# Shaping an antibody Fv around the tail of a carrier domain

The most distinctive residue at this site was the serine that ends the target sequence, cradled by the antibody's CDR-L1 backbone. The target was a carrier domain-containing protein from Gammaproteobacteria. All structures here were modelled, so every binding effect is a prediction rather than a measurement.

Target: MVTSIEQTLLDMLRKHINDGRMLAVDTDFVSGLGLESIQVMEFIMEVEEQFDIAIDLDTLSNVRSVDGLAAVVAKATGGVS

Starting Fv: VH: QVQLQQPGAELVKPGASVKLSCKASGYTFTDADMHWVKQRPGRGLEWIGRIDPSDGETAYNEKFKSKATLTVDKPSSTAYMALSSLTSADSAVYYCARVDHRPSVGFDYWGQGTTLTVSS VL: QAVVTQESALTTSPGETVTLTCRSSTGAVTTGRGGNWVQEKPDHLFTGLIGGTSNRVPGVPARFSGSLIGDKAALTITGGQTEDEAIYFCALRYKNRIVFGGGTKLTVL

Predicted structure:
């Protein structure tokens, strides 16, 4: 079941890529979607602005997909988003 | 069914400390944050802070950082708020409220509140 | 420091639609920053209604909906009922802090 944070992130990612392809919460940003590291970092910065959060670099190194990013967002917001 | 059980009332003297409890049931205690909220008569709600029972991580309203300490006891599924150096300004109703980690539905369940009276 | 502002009081009638608003002093309320709504009924009976701007708590009647309207979060009660007479608080998040609005007293006549 897709969480509300995951759905928001999917919507943001769809706009960021803007090519109409189907997106899933578990698709790896790089190996699955073909995004470059700079594109992933730009997307994560948009997420930080959207949720008014800061994600530290150690945490970012483990983020590979929307579901992983959603867990980071949920923790940073205390689930109040 | 989710329930948050709080004692109805506490009477304490100025300068003392008190530890308010919030016993959770009906869900996995570590799946949600516990928030604490103060309400004085005729006033709105003041957010005190929150604790994540899974790892003990806390966040506090700066106004309450030197007043309140949040803890949990996982085996009893109980959250605690200790209030120190009590004054008449601390007389209020104090609520615990949960925020589930997964569904973003906000403060979905609340305790009935503990009425704290600080009186000599 | 951030201030969250709500109407102090609103009056409606059974069957009418009423919208309560929640404004942030720091700028527009956007998805990801709040729009959480709570109902207080007599004797300190608090229940959650909406989180994440528009996500209804399971069991909350469908007449309650949350949205963004302009720069504000909004709670709409479509076809209000007499039991909806209550005080409604919104909450917004700023980083790791939560700020509640002053509450709106809704009277249903």
């Amino acid at each position: 079941m897709v969480t509300s944070i995951e759905q928001t992130l999917l919507d943001m990612l769809r706009k960021h890529i803007n090519d109409g392809r189907m997106l899933a919460v578990d698709t790896d940003f790089v190996s699955g979607l073909g995004l470059e590291s700079i594109q992933v970092m730009e997307f994560i910065m948009e997420v930080e602005e959207q949720f008014d959060i800061a994600i530290d670099l150690d945490t970012l190194s483990n983020v590979r997909s929307v579901d992983g990013l959603a867990a980071v967002v949920a923790k940073a917001t205390g689930g109040v988003s | 069914q989710v329930q948050l059980q709080q004692p109805g009332a506490e009477l304490v003297k100025p300068g003392a400390s008190v530890k308010l409890s919030c016993k959770a049931s009906g869900y996995t205690f570590t799946d949600a944050d516990m928030h604490w909220v103060k309400q004085r008569p005729g006033r709105g709600l003041e957010w005190i802070g929150r604790i994540d029972p899974s790892d003990g991580e806390t966040a506090y309203n700066e106004k309450f950082k030197s007043k309140a300490t949040l803890t949990v006891d996982k085996p009893s599924s109980t959250a605690y708020m200790a209030l120190s150096s009590l004054t008449s300004a601390d007389s209020a109703v104090y609520y615990c409220a949960r925020v589930d980690h997964r569904p973003s539905v906000g403060f979905d369940y609340w305790g009935q509140g503990t009425t704290l009276t600080v009186s000599s | 420091q951030a201030v969250v502002t709500q109407e102090s009081a609103l009056t409606t009638s059974p069957g009418e639609t009423v919208t309560l608003t929640c404004r942030s002093s720091t700028g527009a309320v956007t998805t990801g920053r709040g729009g959480n709504w709570v109902q207080e009924k007599p004797d300190h009976l608090f229940t959650g209604l909406i989180g994440g701007t528009s996500n209804r708590v399971p069991g909350v009647p469908a007449r309650f909906s949350g949205s963004l309207i302009g720069d504000k979060a909004a709670l709409t009660i479509t076809g209000g009922q007499t039991e909806d007479e209550a005080i409604y608080f919104c909450a917004l998040r700023y980083k790791n802090r939560i700020v509640f609005g002053g509450g709106t007293k809704l009277t249903v006549l």

Numbering is sequential along each chain, not Kabat-style. The site combined the target's Gly78–Ser81 tail, the preceding helix with Lys75, the N-terminal region and the stretch around Gln50. "The parent" means the best design at that point.

## 1. Light-chain Asn55Trp

Light-chain Asn55Trp seemed to help predicted binding. This CDR-L2 asparagine had hydrogen-bonded to target Ser4, whereas tryptophan lay against Thr3, Ser4 and Gln7, its broad ring probably covering the start of the helix better. Heavy-chain His35 and Arg50 also gained hydrogen bonds to the target backbone. This became the parent.

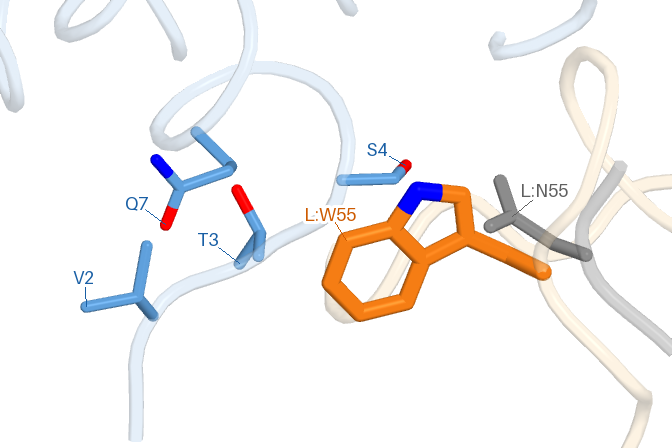
Light-chain Asn55Trp, with the old side chain gray, the new one orange, and target Val2, Thr3, Ser4 and Gln7 blue. These views use one predicted model apiece and draw its polar contacts as dashes; the text counts only contacts that most of the models share.

## 2. Light-chain Trp55Asn and Asn96Thr

Judged against the parent, light-chain Trp55Asn with Asn96Thr conferred no clear change in predicted binding. Asn55 traded the ring's packing for its old bond to target Ser4, while CDR-L3 position 96 went from no steady contact to grazing target Ala76. Either threonine compensated or tryptophan's advantage was modest; the pair could not distinguish these. The parent stayed.

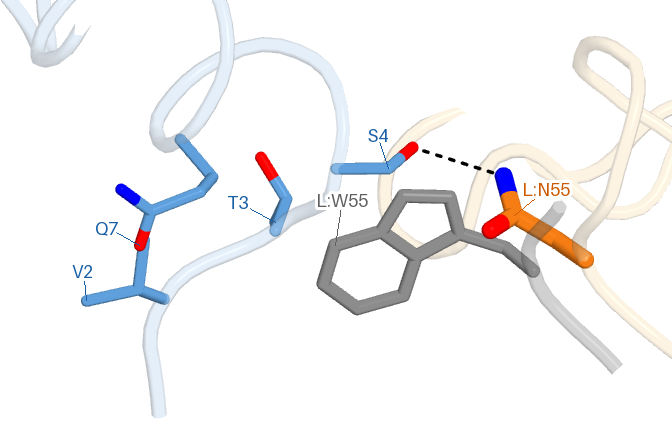
Light-chain Trp55Asn beside target Val2, Thr3, Ser4 and Gln7.

## 3. Heavy-chain Asp52Glu

The thing to know about heavy-chain Asp52Glu is that it left the modelled interaction about as strong. Both acids formed a salt bridge from CDR-H2 to target Lys75, so this parent apparently had room for the extra methylene. The mutation was not kept.

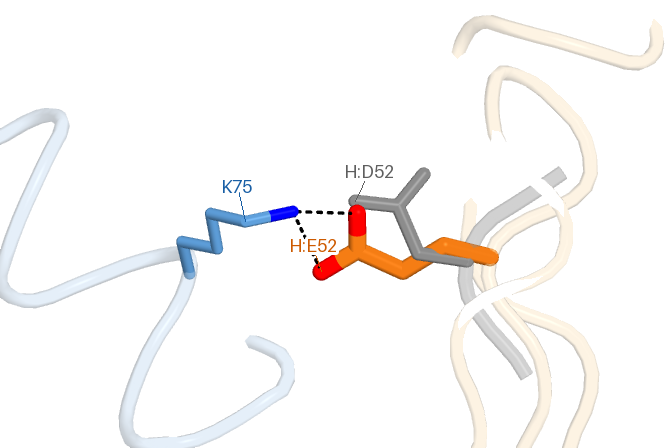
Heavy-chain Asp52Glu beside target Lys75.

## 4. Heavy-chain Asp52Thr and light-chain Tyr94Thr

Given heavy-chain Asp52Thr and light-chain Tyr94Thr, the Fv was expected to bind far worse. Thr52 still touched target Lys75 but could not form the salt bridge. CDR-L3 position 94 only brushed target Asp52, before and after. The lost charge was a plausible cause, though tyrosine may also have supported its loop. Both mutations were dropped.

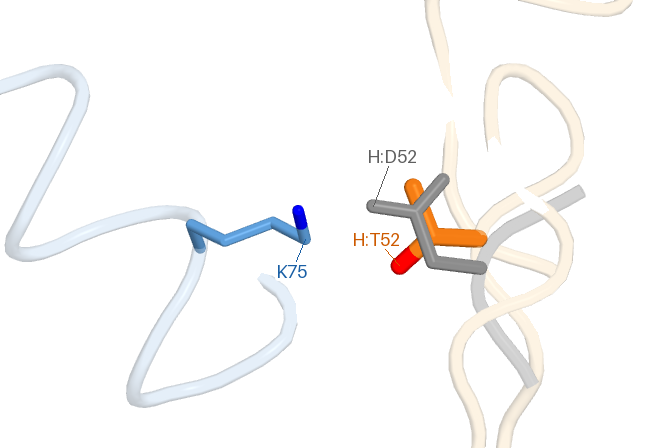
Heavy-chain Asp52Thr beside target Lys75.

## 5. Heavy-chain Ser104His

Heavy-chain Ser104His appeared to hurt predicted binding. The CDR-H3 serine had rested against target Ile5 and Gly79, its backbone hydrogen-bonded to Ser4. Histidine kept that packing and reached Ala74 but lost the bond, perhaps because its ring shifted the loop. Serine stayed.

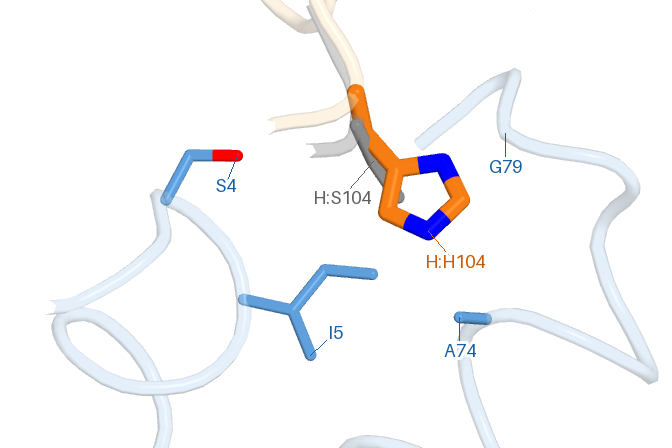
Heavy-chain Ser104His among target Ser4, Ile5, Ala74 and Gly79.

## 6. Heavy-chain Ser104Ile

Compared with the parent, heavy-chain Ser104Ile greatly diminished predicted binding. Isoleucine held none of serine's contacts steadily, and light-chain Gly32 lost its backbone bond to target Ser81. Together with histidine, this suggested a spot too tight for larger side chains. It was discarded.

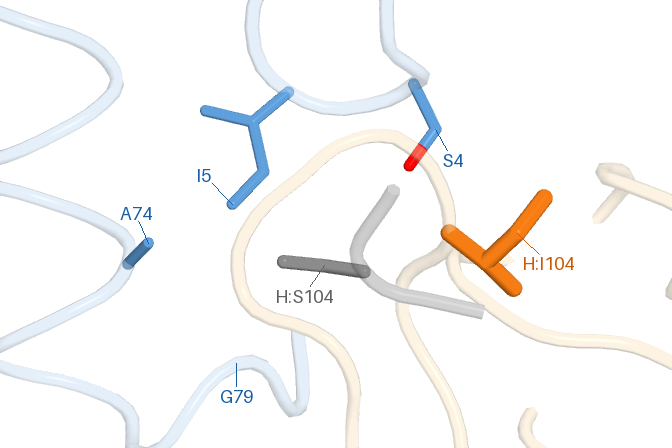
Heavy-chain Ser104Ile among target Ser4, Ile5, Ala74 and Gly79.

## 7. Light-chain Gly32Asn

The main point about light-chain Gly32Asn is that it sharply weakened the predicted interaction. This CDR-L1 glycine had bonded backbone to backbone with target Ser81. The variant could not be placed reliably on the target, so the cause remained uncertain, but glycine permits close approaches and turns that other residues resist. Glycine stayed.

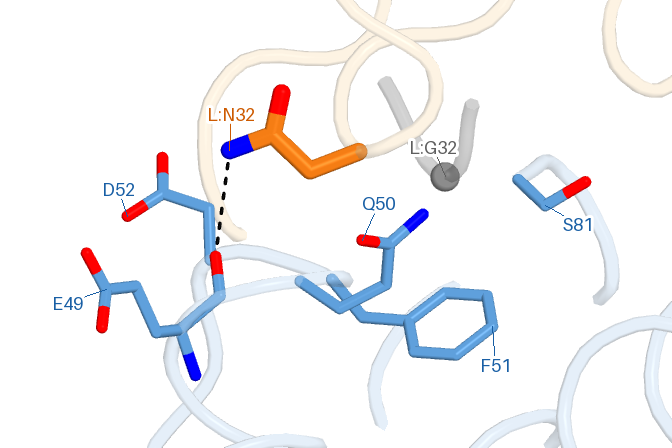
Light-chain Gly32Asn near target Glu49, Gln50, Phe51, Asp52 and Ser81.

## 8. Heavy-chain Phe107Arg

With heavy-chain Phe107Arg, the Fv was predicted to bind much more poorly. Phenylalanine, at the base of CDR-H3, had packed against target Val80. Arginine yielded no trustworthy complex; a charge probably suited neither the valine nor the nearby junction of the antibody chains. The parent stood.

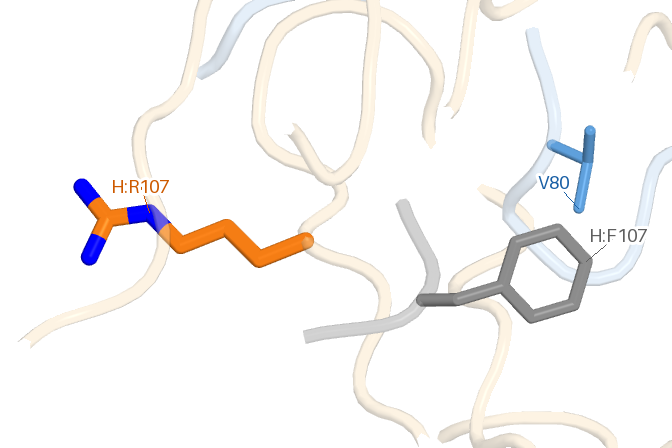
Heavy-chain Phe107Arg near target Val80, with the variant laid onto the parent's pose.

## 9. Heavy-chain Glu57Met and light-chain Gly52Ser

Heavy-chain Glu57Met with light-chain Gly52Ser looked helpful for predicted binding. In CDR-H2, methionine replaced a salt bridge to target Lys75 with packing, which suits lysine's long hydrocarbon stem. In CDR-L2, glycine had only skimmed target Ser81, while serine hydrogen-bonded to both Ser4 and Ser81. Neither mutation was tested alone, so the credit belonged to the pair. Both entered the new parent.

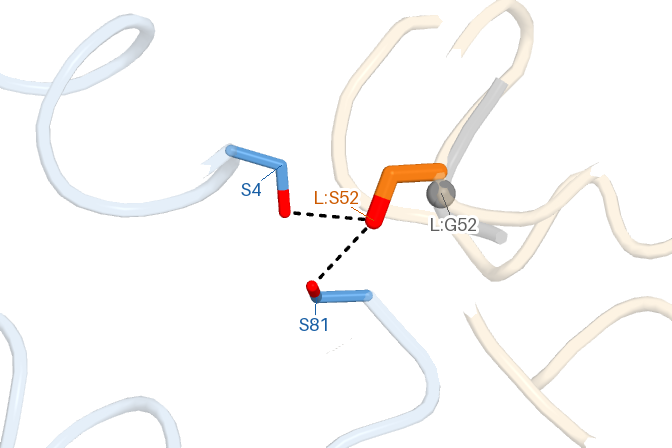
Light-chain Gly52Ser beside target Ser4 and Ser81.

## 10. Light-chain Gly32Lys

Set against the new parent, light-chain Gly32Lys gave far weaker predicted binding. Lysine made a salt bridge to target Glu49 and bonded to its backbone. However, the backbone bond to target Ser81 vanished, as did light-chain Thr31's bond to target Gln50. As with asparagine, adding a side chain probably disturbed the loop's fit. It was dropped.

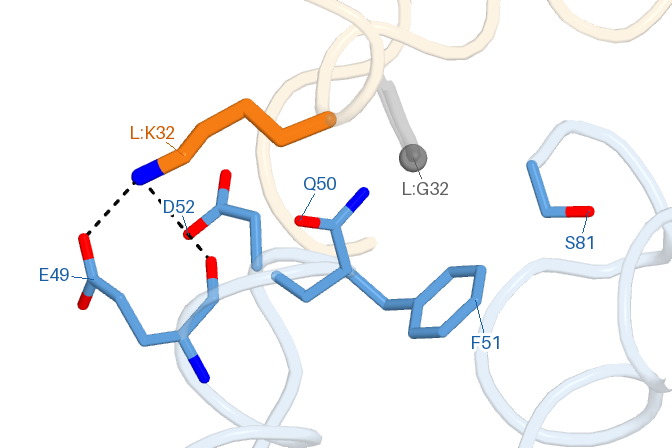
Light-chain Gly32Lys near target Glu49, Gln50, Phe51, Asp52 and Ser81.

## 11. Heavy-chain Arg102Ser

The upshot of heavy-chain Arg102Ser was a weaker predicted interaction. The CDR-H3 arginine had leaned on target Thr3 and formed a salt bridge with Glu6. Serine scarcely reached Thr3, so both length and charge likely mattered. Arginine stayed.

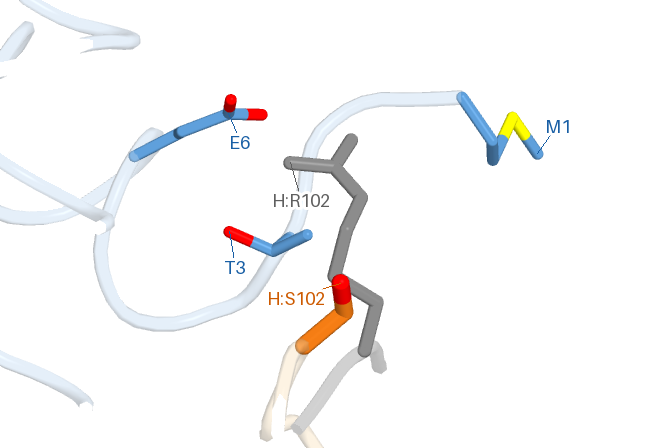
Heavy-chain Arg102Ser near target Met1, Thr3 and Glu6.

## 12. Heavy-chain Asp52Glu

Given heavy-chain Asp52Glu, the current parent was expected to bind far worse. Glutamate kept the salt bridge to target Lys75 and added packing, so the contacts did not explain the drop. The same mutation had been neutral before heavy-chain Met57 and light-chain Ser52 arrived, suggesting that tolerance depended on context. Aspartate stayed.

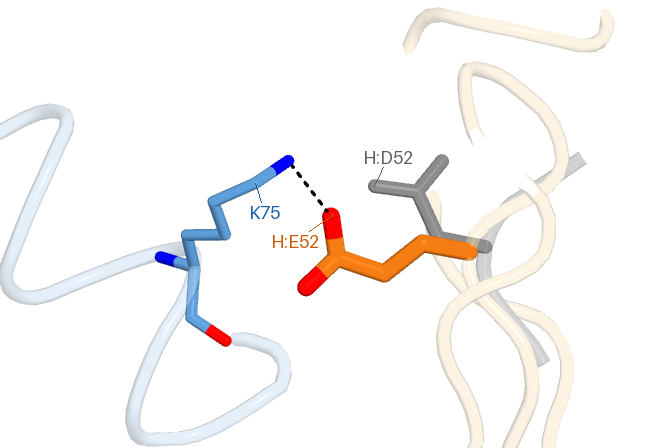
Heavy-chain Asp52Glu beside target Lys75.

## 13. Heavy-chain Asp55Glu and light-chain Gly34Thr

Heavy-chain Asp55Glu with light-chain Gly34Thr seemed to hurt predicted binding badly. The CDR-H2 aspartate had paired with target Lys75, and the CDR-L1 glycine with the backbone of target Ser81. No dependable binding arrangement emerged. A branched residue may have crowded the tail, but the longer acid could also have been responsible. Neither was kept.

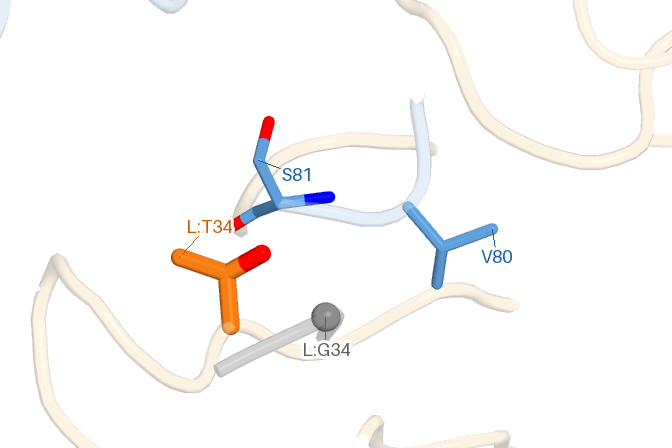
Light-chain Gly34Thr near target Val80 and Ser81, with the variant laid onto the parent's pose.

## 14. Heavy-chain Asp33Phe

Relative to the parent, heavy-chain Asp33Phe conferred improved predicted binding. The CDR-H1 aspartate had touched only target Gly78, whereas phenylalanine covered Ala74, Lys75, Gly78 and Gly79. Glycines leave their backbone exposed, which probably gave the flat ring a good resting place. Heavy-chain Arg102 also gained a bond to the backbone of target Met1, although heavy-chain Ser104 lost its backbone bond to target Ser4. This became the parent.

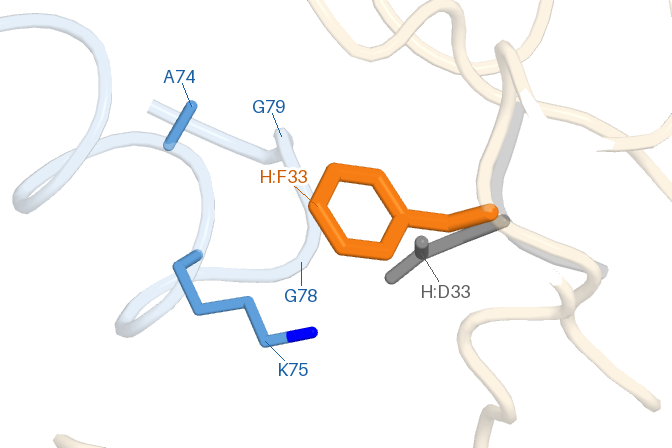
Heavy-chain Asp33Phe beside target Ala74, Lys75, Gly78 and Gly79.

## 15. Heavy-chain Pro103Asp

The thing to note about heavy-chain Pro103Asp is that it left predicted binding roughly unchanged. The CDR-H3 proline had packed against target Ile5, Ala74 and Gly79, with a backbone bond to Ser4. Aspartate merely grazed Thr3 and Ser4, and the contacts did not reveal why this cost so little. Proline stayed.

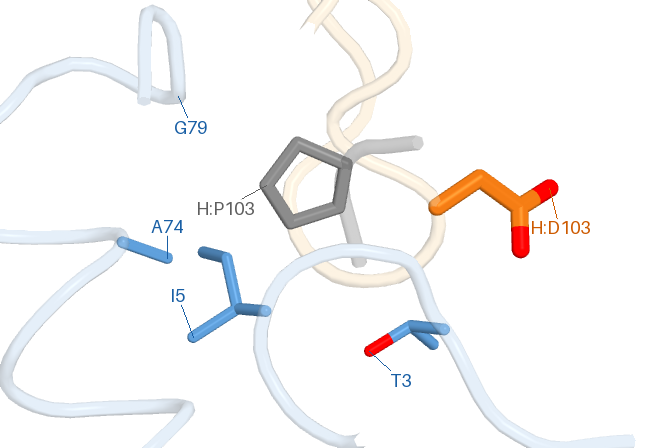
Heavy-chain Pro103Asp near target Thr3, Ile5, Ala74 and Gly79.

## 16. Heavy-chain Phe33Tyr

With heavy-chain Phe33Tyr, the Fv was expected to bind no differently. Tyrosine preserved the packing and added hydrogen bonds to the backbone of target Ala74 and Lys75. These may only have repaid the cost of stripping water from the hydroxyl, leaving the ring as the useful part. Phenylalanine stayed.

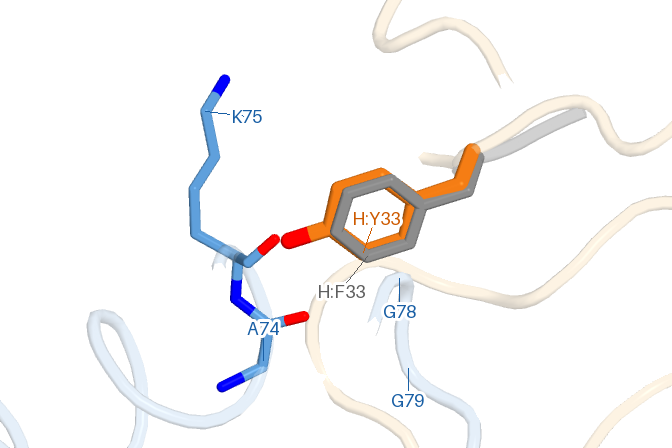
Heavy-chain Phe33Tyr beside target Ala74, Lys75, Gly78 and Gly79.

## What this target wants

The best was design 14, carrying heavy-chain Asp33Phe and Glu57Met plus light-chain Gly52Ser and Asn55Trp. It was predicted to bind far better than the start, with a confidently modelled interface.

Final Fv: VH: QVQLQQPGAELVKPGASVKLSCKASGYTFTDAFMHWVKQRPGRGLEWIGRIDPSDGMTAYNEKFKSKATLTVDKPSSTAYMALSSLTSADSAVYYCARVDHRPSVGFDYWGQGTTLTVSS VL: QAVVTQESALTTSPGETVTLTCRSSTGAVTTGRGGNWVQEKPDHLFTGLIGSTSWRVPGVPARFSGSLIGDKAALTITGGQTEDEAIYFCALRYKNRIVFGGGTKLTVL

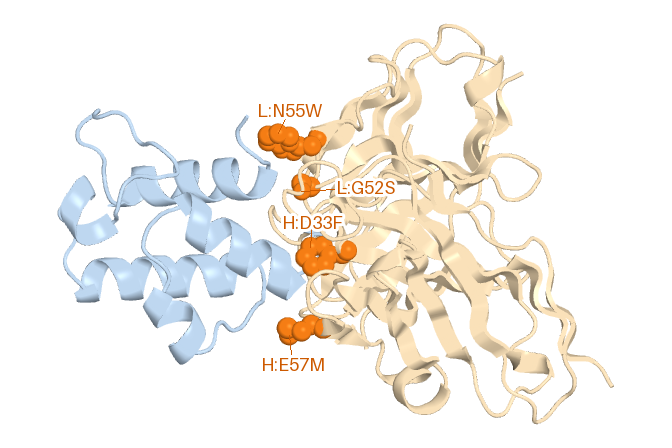
The final complex, with the target pale blue, the Fv pale orange and the side chains that differ from the start as orange spheres.

Around the target's tail, the predictions favored an aromatic ring at heavy-chain 33 over Gly78 and Gly79, heavy-chain Phe107 against Val80, and light-chain Gly32 and Gly34 holding Ser81 through their backbones. Light-chain Arg33, Arg93 and Lys95 gripped target Glu49–Asp52 but were never varied.

At target Lys75, they favored keeping the short acids at heavy-chain 52 and 55, though the latter was never tested alone. Heavy-chain Met57 was favored jointly with light-chain Ser52. Near the target's N-terminus, they favored a long cation at heavy-chain 102, a small residue at heavy-chain 104 and, less firmly, tryptophan at light-chain 55.

The predictions argued against any side chain tried at light-chain 32, bulk at heavy-chain 104, a positive charge at heavy-chain 107, and trading the backbone grip on the target's tail for a new salt bridge.